A binder for this site on tetratricopeptide repeat protein 36 from Gamasina has to cover a helix rich in leucine, methionine and tyrosine while accommodating the charged and polar side chains nearby. The chemical problem is to bury greasy surface without leaving polar groups cut off from both water and partners. All structures and binding effects described here were computed rather than measured, so they remain predictions.

Target sequence: MSCPNDQAVLEALFNPLLAEVPVEIHEEDSAEDAWTPFDEEARAVAVAEAGLYNEAHQLLSDLLNRSTSDNERAALLNDRAQVSRLLGNLTDATEDLDAVLALGVNRRAQRQALTQKALIERVSGRRETAKAFLERAATMGSRFARAQIEAEPTNPYARLCNAMVKKMFEELKAGFSS

Starting minibinder, 70 residues in four helices: MSEKEIEELAEIFRKLAEKYVPGEFSDEEIDEAVEHFKENILEQPFLYAQIYKEVKKNPDLLLIYLAKMN

Computed backbone of the complex, before any changes:
């Protein structure tokens, strides 16, 4: 009963173990750069979260045409890049992410852009370039990027995820062996 | 994603830890992992919005998605 859809779990392909690696460069302290979407951004985000990617793309483009704040532009460009990635338009996403990095504002926007560029490069088969972007994002505090680069024995998130996935897989195997 | 939806996913993540690895991690380790998970949602909110609906219906799917995320 606590495992309502074992068939869906069995059909998933996943790595039996996630790699854990330490981040050795430097880490941001536990404080983070928070970003709260402004009203018009929040509306475009809601449209994107509803899966209406072409509409969200248009809303974000309109906002970018009117925006004069570099912090707002960096957030909007990251949002539009994610929508473009979901539409499969990786070149458009890369251009927006390069624009975020060129703005050179706030660490959150930069690490978010680096993480997205890494995912684009990985899908495109350029694993070394993807790794380089993840390493830069990790030095800027991206916990997601750190987990993707190296197994880290003291990283509770990666250790916990690996342990849960392993136990779920083991329970599925035990059910078949009976 | 709203703060409420993020907290709901975080609670599902915490309950999965209790389900699959009870007692294997300290409360402090669990709390840190939950905050890290929320950070990942904030960095890719559109992706997690797609996952949210399915994970509410079948929480174990969160682990599949976490294992598959690049």
């Amino acid at each position: 009963m606590s495992c309502p859809n074992d068939q869906a779990v069995l059909e998933a392909l996943f790595n039996p173990l996630l790699a854990e690696v330490p981040v050795e460069i430097h880490e941001e302290d536990s404080a983070e750069d928070a970003w709260t979407p402004f009203d018009e951004e929040a509306r475009a985000v809601a449209v994107a979260e509803a899966g209406l990617y072409n509409e969200a793309h248009q809303l974000l483009s309109d906002l970018l045409n009117r925006s004069t704040s570099d912090n707002e532009r960096a957030a909007l460009l990251n949002d539009r890049a994610q929508v473009s990635r979901l539409l499969g338009n990786l070149t458009d996403a890369t251009e927006d992410l390069d624009a975020v990095l060129a703005l050179g504002v706030n660490r959150r926007a930069q690490r978010q852009a680096l993480t997205q560029k890494a995912l684009i490069e990985r899908v495109s088969g350029r694993r070394e370039t993807a790794k380089a972007f993840l390493e830069r994002a990790a030095t800027m505090g991206s916990r997601f990027a750190r987990a993707q680069i190296e197994a880290e024995p003291t990283n509770p998130y990666a250790r916990l995820c690996n342990a849960m996935v392993k136990k779920m897989f083991e329970e599925l195997k035990a059910g078949f062996s009976s | 994603m709203s703060e409420k939806e993020i907290e709901e996913l975080a609670e599902i993540f915490r309950k999965l830890a209790e389900k699959y690895v009870p007692g294997e991690f300290s409360d402090e380790e669990i709390d840190e992992a939950v905050e890290h998970f929320k950070e990942n949602i904030l960095e890719q909110p559109f992706l997690y919005a797609q996952i949210y609906k399915e994970v509410k219906k079948n929480p174990d799917l969160l682990l599949i998605y976490l294992a598959k995320m690049n």

Each design was made from the best one so far, called the incumbent, and compared with it.

The first design was E39K + Q50R + A67E. In the binder, Glu39 had no steady partner, Gln50 grazed target Glu49, Gly51 and Tyr53, and Ala67 rested on target Val165. The prediction was no change in binding. Lys39 found no partner either, Arg50 only brushed target Val21, Tyr53 and Leu86, and Glu67 stayed against Val165. Binder Met1 lost its backbone hydrogen bond to target Glu49. The new charges formed no salt bridges, which may explain their small net effect. The starting design remained the incumbent.

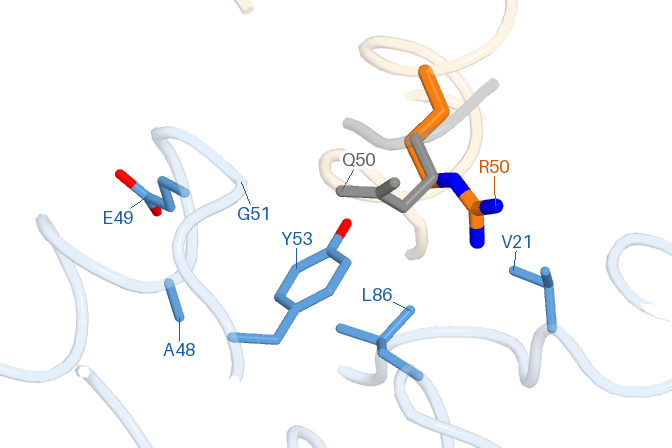
Q50R, with the old side chain in gray, the new one in orange, and target residues including Val21, Tyr53 and Leu86 in blue. In every panel, a dashed line is a polar contact in that particular model; a bond that most other predictions lack is treated as absent in the text.

In F13A + E39D + L47I, the binder's Phe13 had lain against target Tyr157, Leu160, Cys161 and Met164, Glu39 had been free, and the Leu47 backbone had bonded to target Gln82. Following these edits, the complex was predicted to be less stable. Ala13 scarcely reached Met164, while Asp39 gained a salt bridge to target Arg143 and Ile47 kept the backbone bond. Removing the ring from a hydrophobic patch probably outweighed the new ion pair, though the edits were not separated.

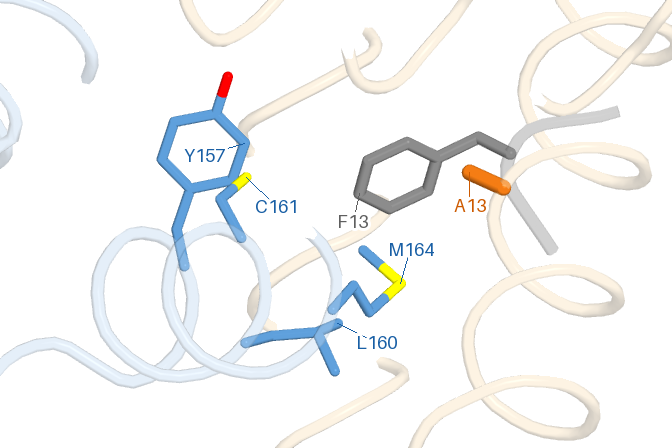
F13A beside target Tyr157, Leu160, Cys161 and Met164.

Next came I30V + H36Q + Q50K. Binder Ile30 had sat on target Leu160 and His36 on target Tyr157, with Gln50 at the rim near target Tyr53. Predicted affinity, with the incumbent as reference, increased. Gln36 kept Tyr157 and added target Ala147, whereas Val30 and Lys50 made only glancing contact with Leu160 and Tyr53, respectively. A flexible amide may have fitted this spot better than an imidazole ring, but the gain belonged to the three edits together. All were carried forward.

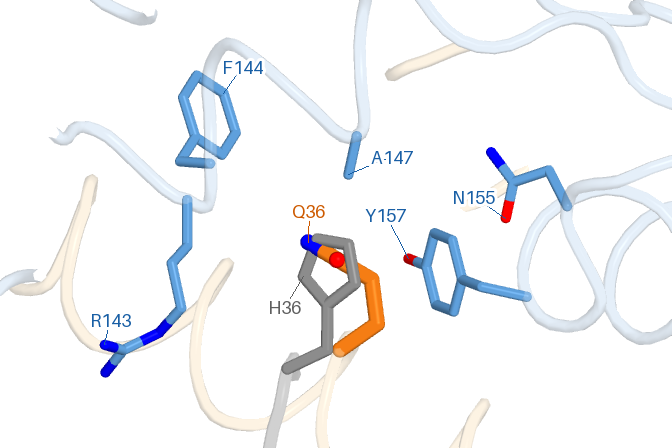
H36Q among target Arg143, Phe144, Ala147, Asn155 and Tyr157.

A49P changed an alanine in binder helix 3 that leaned on target Glu49. Against the new incumbent, the variant was predicted to bind much more weakly. Pro49 still met Glu49, but the binder shifted, losing the backbone hydrogen bonds from Met1 to target Glu49 and from Phe46 to target Gln82, as well as the contact of Ile64 with target Phe169. Proline lacks an amide hydrogen and restricts the backbone, so it may have distorted this stretch of helix.

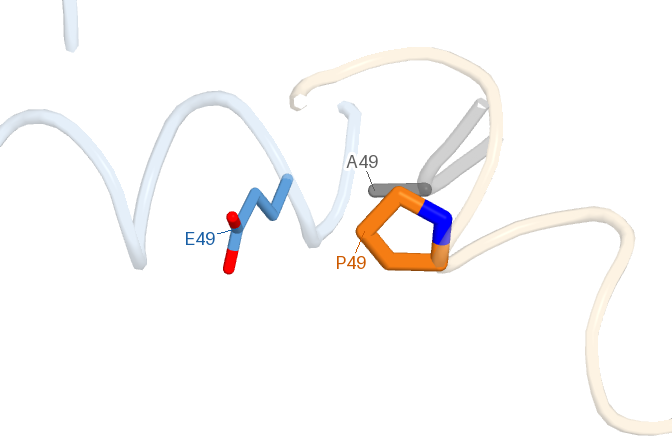
A49P next to target Glu49.

Y48F removed the hydroxyl from a helix 3 tyrosine that only skimmed target Tyr157. With this edit introduced, binding was expected to weaken. Phe48 held no steady contact, the binder moved, and its Ile64 left target Phe169. The hydroxyl may have helped set the binder's orientation, although so faint a contact did not explain the loss.

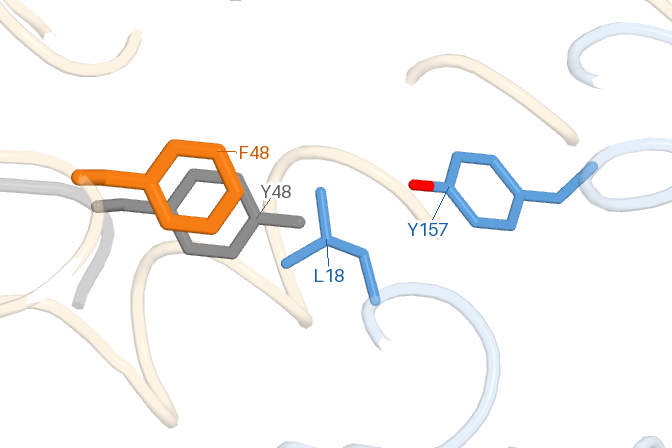
Y48F with target Leu18 and Tyr157.

N40Y + I64Y altered binder helices 2 and 4. Asn40 had touched target Phe144 and hydrogen-bonded to target Tyr157, and Ile64 had lain on target Met168 and Phe169. Under these edits, computed affinity moved sharply downward. Tyr40 kept Phe144 but lost the hydrogen bond, Tyr64 met Met168 and target Leu172, and the binder sat differently. Either ring could have been too bulky for its place.

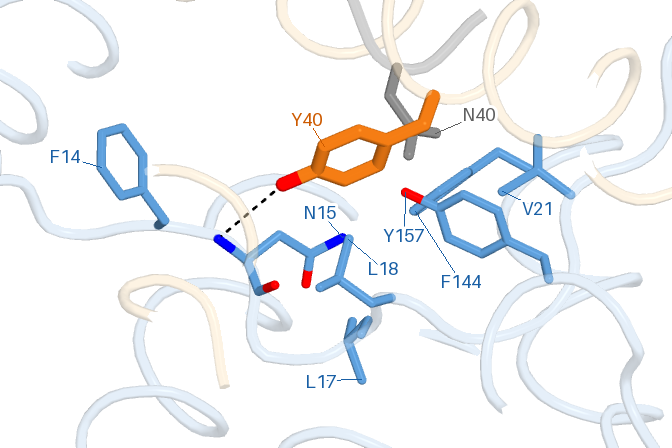
N40Y with target residues including Phe14, Leu18, Phe144 and Tyr157.

E39D was then tried alone. In this incumbent, unlike the starting design, Glu39 on binder helix 2 lay against target Arg143 and formed a salt bridge with it. The prediction was a much better binder. Asp39 made the same kinds of contact, so these did not account for the size of the gain. One possibility is that the shorter side chain gave up less freedom in holding the ion pair. This design became the incumbent, and it suggested that E39D had not caused the earlier loss alongside F13A + L47I.

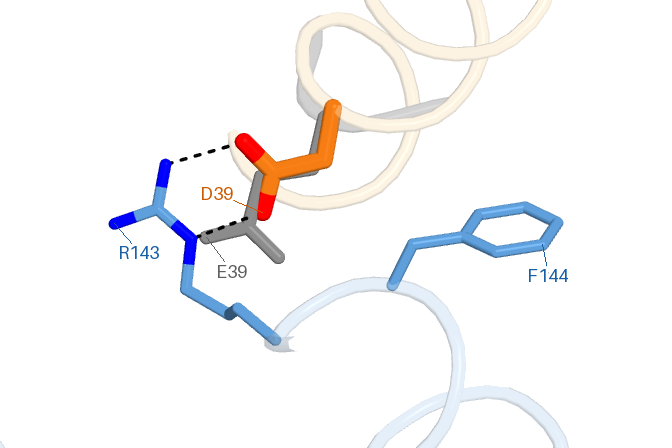
E39D beside target Arg143 and Phe144.

L63A trimmed a leucine on binder helix 4 that touched target Met164 and Met168. Following the edit, the modelled complex was about equally stable. Ala63 retained Met168, and binder Leu66 settled onto target Cys161, perhaps making up for the lost packing. The incumbent kept its leucine.

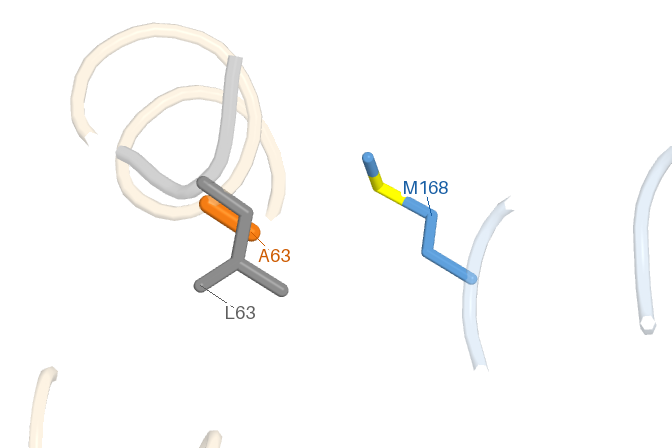
L63A near target Met168, with the old binder laid onto the new pose.

F46K replaced a helix 3 phenylalanine nestled among target Val45, Ala48, Glu49, Asp79, Gln82 and Val83, its backbone bonded to Gln82. Relative to the incumbent, predicted affinity decreased greatly. Lys46 made no lasting contact, and the binder shifted, losing the hydrogen bond from Met1 to target Glu49, the contact of Gln36 with target Ala147 and the Asp39 salt bridge. Despite its acidic residues, the pocket apparently favored a broad nonpolar ring over a charge that is costly to take out of water.

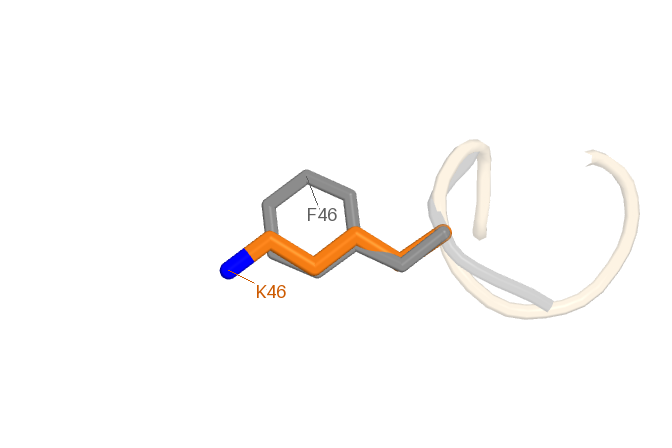
F46K, with the old binder laid onto the new pose.

Before E29Q + Y48L, binder Glu29 had formed a salt bridge with target Arg159, and Tyr48 had brushed target Tyr157. The variant was predicted to bind far more weakly than the incumbent. Gln29 only grazed target Pro156 and Arg159, and Leu48 had no steady partner. As the binder moved, its Gln44 lost target Arg85 and Leu119, and its Pro45 lost target Gln82. Neutralizing the acid probably hurt, but replacing Tyr48 had already been unfavorable alone, so both edits may have contributed.

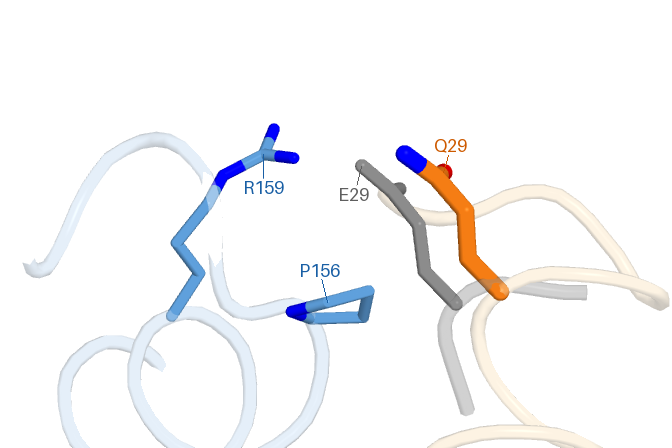
E29Q with target Pro156 and Arg159.

Q36H + I64V restored the starting histidine and shortened a helix 4 side chain. Binder Gln36 had contacted target Ala147 and Tyr157 and hydrogen-bonded to target Asn155, while Ile64 had covered target Met168 and Phe169. With the pair introduced, binding was expected to weaken greatly. His36 kept only Tyr157, and Val64 hardly reached Met168. The lost hydrogen bond and the thinner packing were both plausible causes.

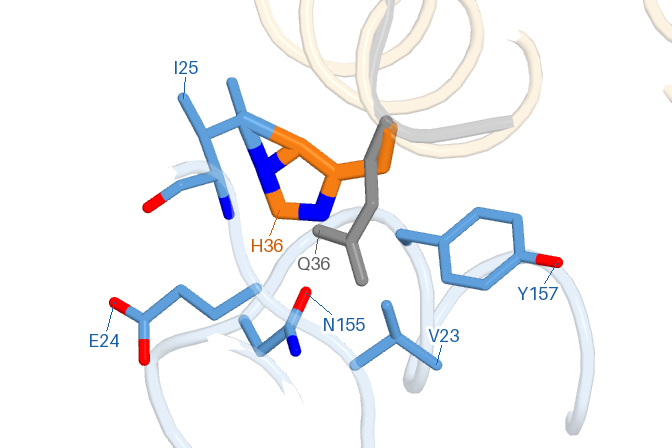
Q36H with target residues including Asn155 and Tyr157, the old binder laid onto the new pose.

L16A + D39V changed a helix 1 leucine that grazed target Met164 and the aspartate paired with target Arg143. Under these edits, predicted affinity moved upward. Ala16 still grazed Met164, while Val39 gave up the salt bridge and lay against both Arg143 and target Phe144. Binder Gln36 gained a hydrogen bond to the Arg143 backbone, although Pro45 left target Gln82 and Ile64 left target Phe169. Since aspartate had also outdone glutamate, compactness may have mattered more than charge at binder position 39, but L16A could have shared in the gain. Both edits entered the incumbent.

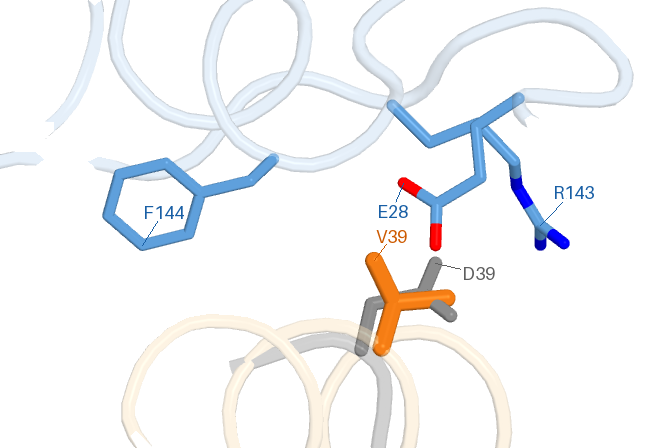
D39V with target Glu28, Arg143 and Phe144.

A33M + F37Y enlarged two residues on binder helix 2. Ala33 had sat against target Tyr157 and Leu160, and Phe37 against Tyr157. The prediction was a much worse binder. Both positions kept their partners, Met33 added target Pro156, and binder Leu66 reached target Cys161. However, binder Ala17, Glu29 and Glu32 lost their respective holds on target Leu160, Arg159 and Pro156. Extra bulk in a close-fitting region may have pried neighboring contacts apart.

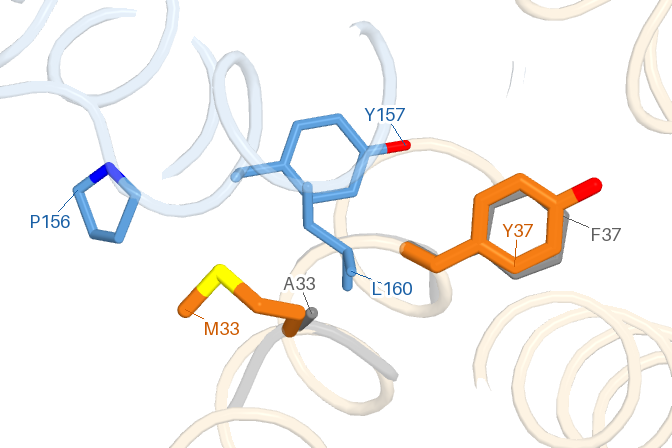
A33M + F37Y against target Pro156, Tyr157 and Leu160.

M1L + V21I edited two binder loop residues. Met1 had bonded through its backbone to target Glu49, and Val21 had touched target Ala163 and Met164. Following the edits, the complex was computed to be far less stable. Leu1 kept the bond, and both Ile21 and binder Val30 gained contact with target Leu160. Binder Phe13 and Ala17 lost that same leucine, and Gln36 lost its bond to target Arg143. The larger Ile21 may have displaced better packing around Leu160, though an effect of M1L could not be excluded.

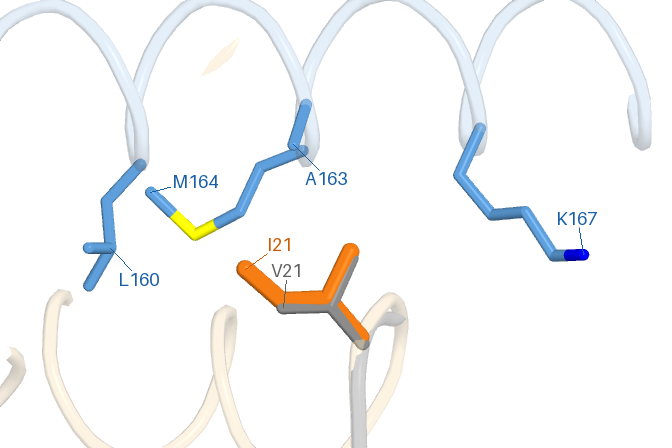
V21I with target Leu160, Ala163, Met164 and Lys167.

In E32K + E43D + L66Y, binder Glu32 had rested on target Pro156, Glu43 had hydrogen-bonded to target Thr115 and touched target Phe144, and Leu66 had skimmed target Tyr157 and Cys161. Predicted affinity decreased steeply from that of the incumbent. Lys32 kept Pro156, and Tyr66 packed more fully and bonded to target Asn162, but Asp43 lost its partners and lay near the like charge of target Glu24. The binder shifted, gaining contacts around helix 4 while its Gln36 and Val39 lost their grip on target Arg143. Charge repulsion and the altered seating probably outweighed the additions.

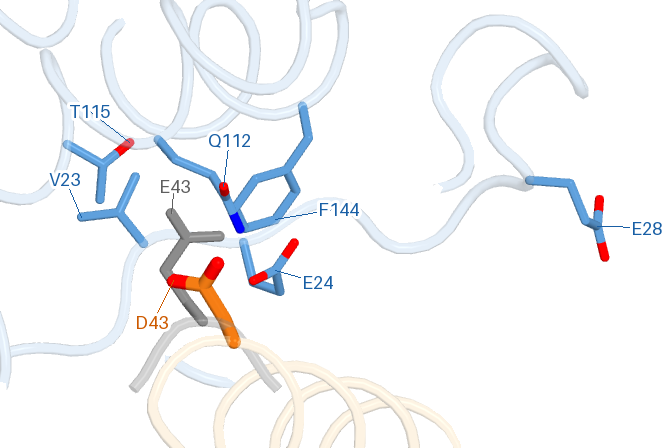
E43D with target residues including Glu24, Thr115 and Phe144.

F46L put leucine in place of the binder ring held by target Val45, Ala48, Glu49, Asp79, Gln82 and Val83. Compared with the incumbent, the variant was predicted to bind much more weakly. Leu46 kept the backbone hydrogen bond but reached only Ala48 and Gln82, and binder Leu47 lost target Leu86. Taken with F46K, this suggested that hydrophobicity alone was insufficient and that the pocket needed the size and flat shape of the ring.

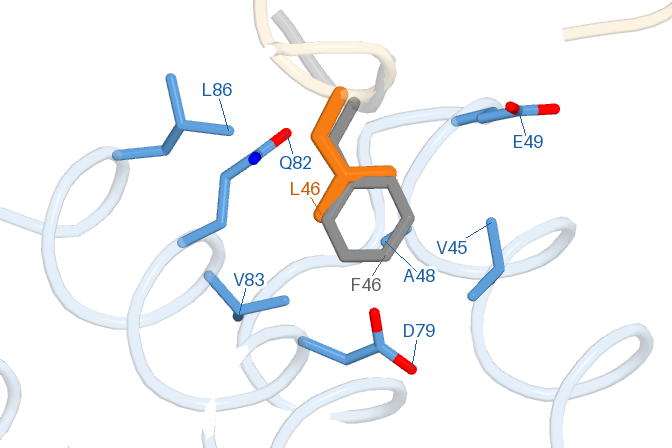
F46L among target Val45, Ala48, Glu49, Asp79, Gln82, Val83 and Leu86.

The best design overall carried L16A + I30V + H36Q + E39V + Q50K relative to the start, and was predicted to bind far better, with a confidently modelled interface.

Its sequence: MSEKEIEELAEIFRKAAEKYVPGEFSDEEVDEAVEQFKVNILEQPFLYAKIYKEVKKNPDLLLIYLAKMN

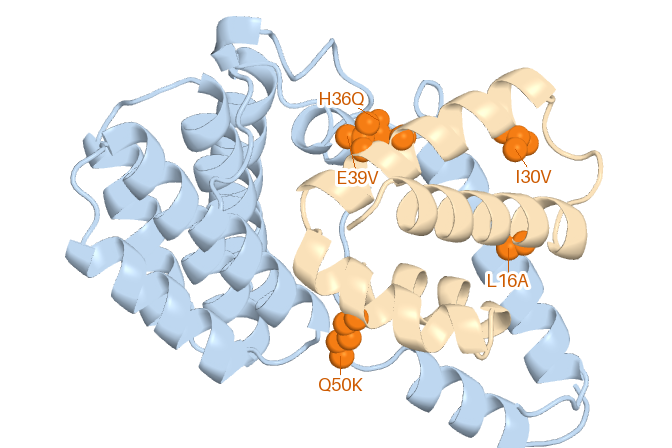
The whole final complex, with the target in pale blue, the binder in pale orange and side chains that differ from the start as orange spheres.

The predictions favored a binder with two aromatic anchors: Phe46 in the pocket around target Ala48, Gln82 and Val83, and, on less direct evidence, Phe13 on the target helix from Tyr157 to Met164. Around that helix they favored keeping binder Ala17, Val21 and Ala33 small and nonpolar, with Tyr20, Phe25, Phe37 and Ile64 completing the cover. The preferred polar contacts, inferred from combined edits, joined binder Glu29 to target Arg159, Gln36 to the target Arg143 backbone, Asn40 to target Tyr157 and Glu43 to target Thr115. Binder position 39 did best with a compact side chain, aspartate or valine, against target Arg143, while position 63 tolerated alanine.

The predictions argued against proline at binder position 49, lysine or leucine at 46, and replacing Tyr48 even though it made little contact. Designs that added bulk at positions 21, 33 and 37, or 40 and 64, or that shortened Glu43, also fared poorly, although each carried more than one edit. New contacts were of little predicted value when they came at the expense of the close fit around them.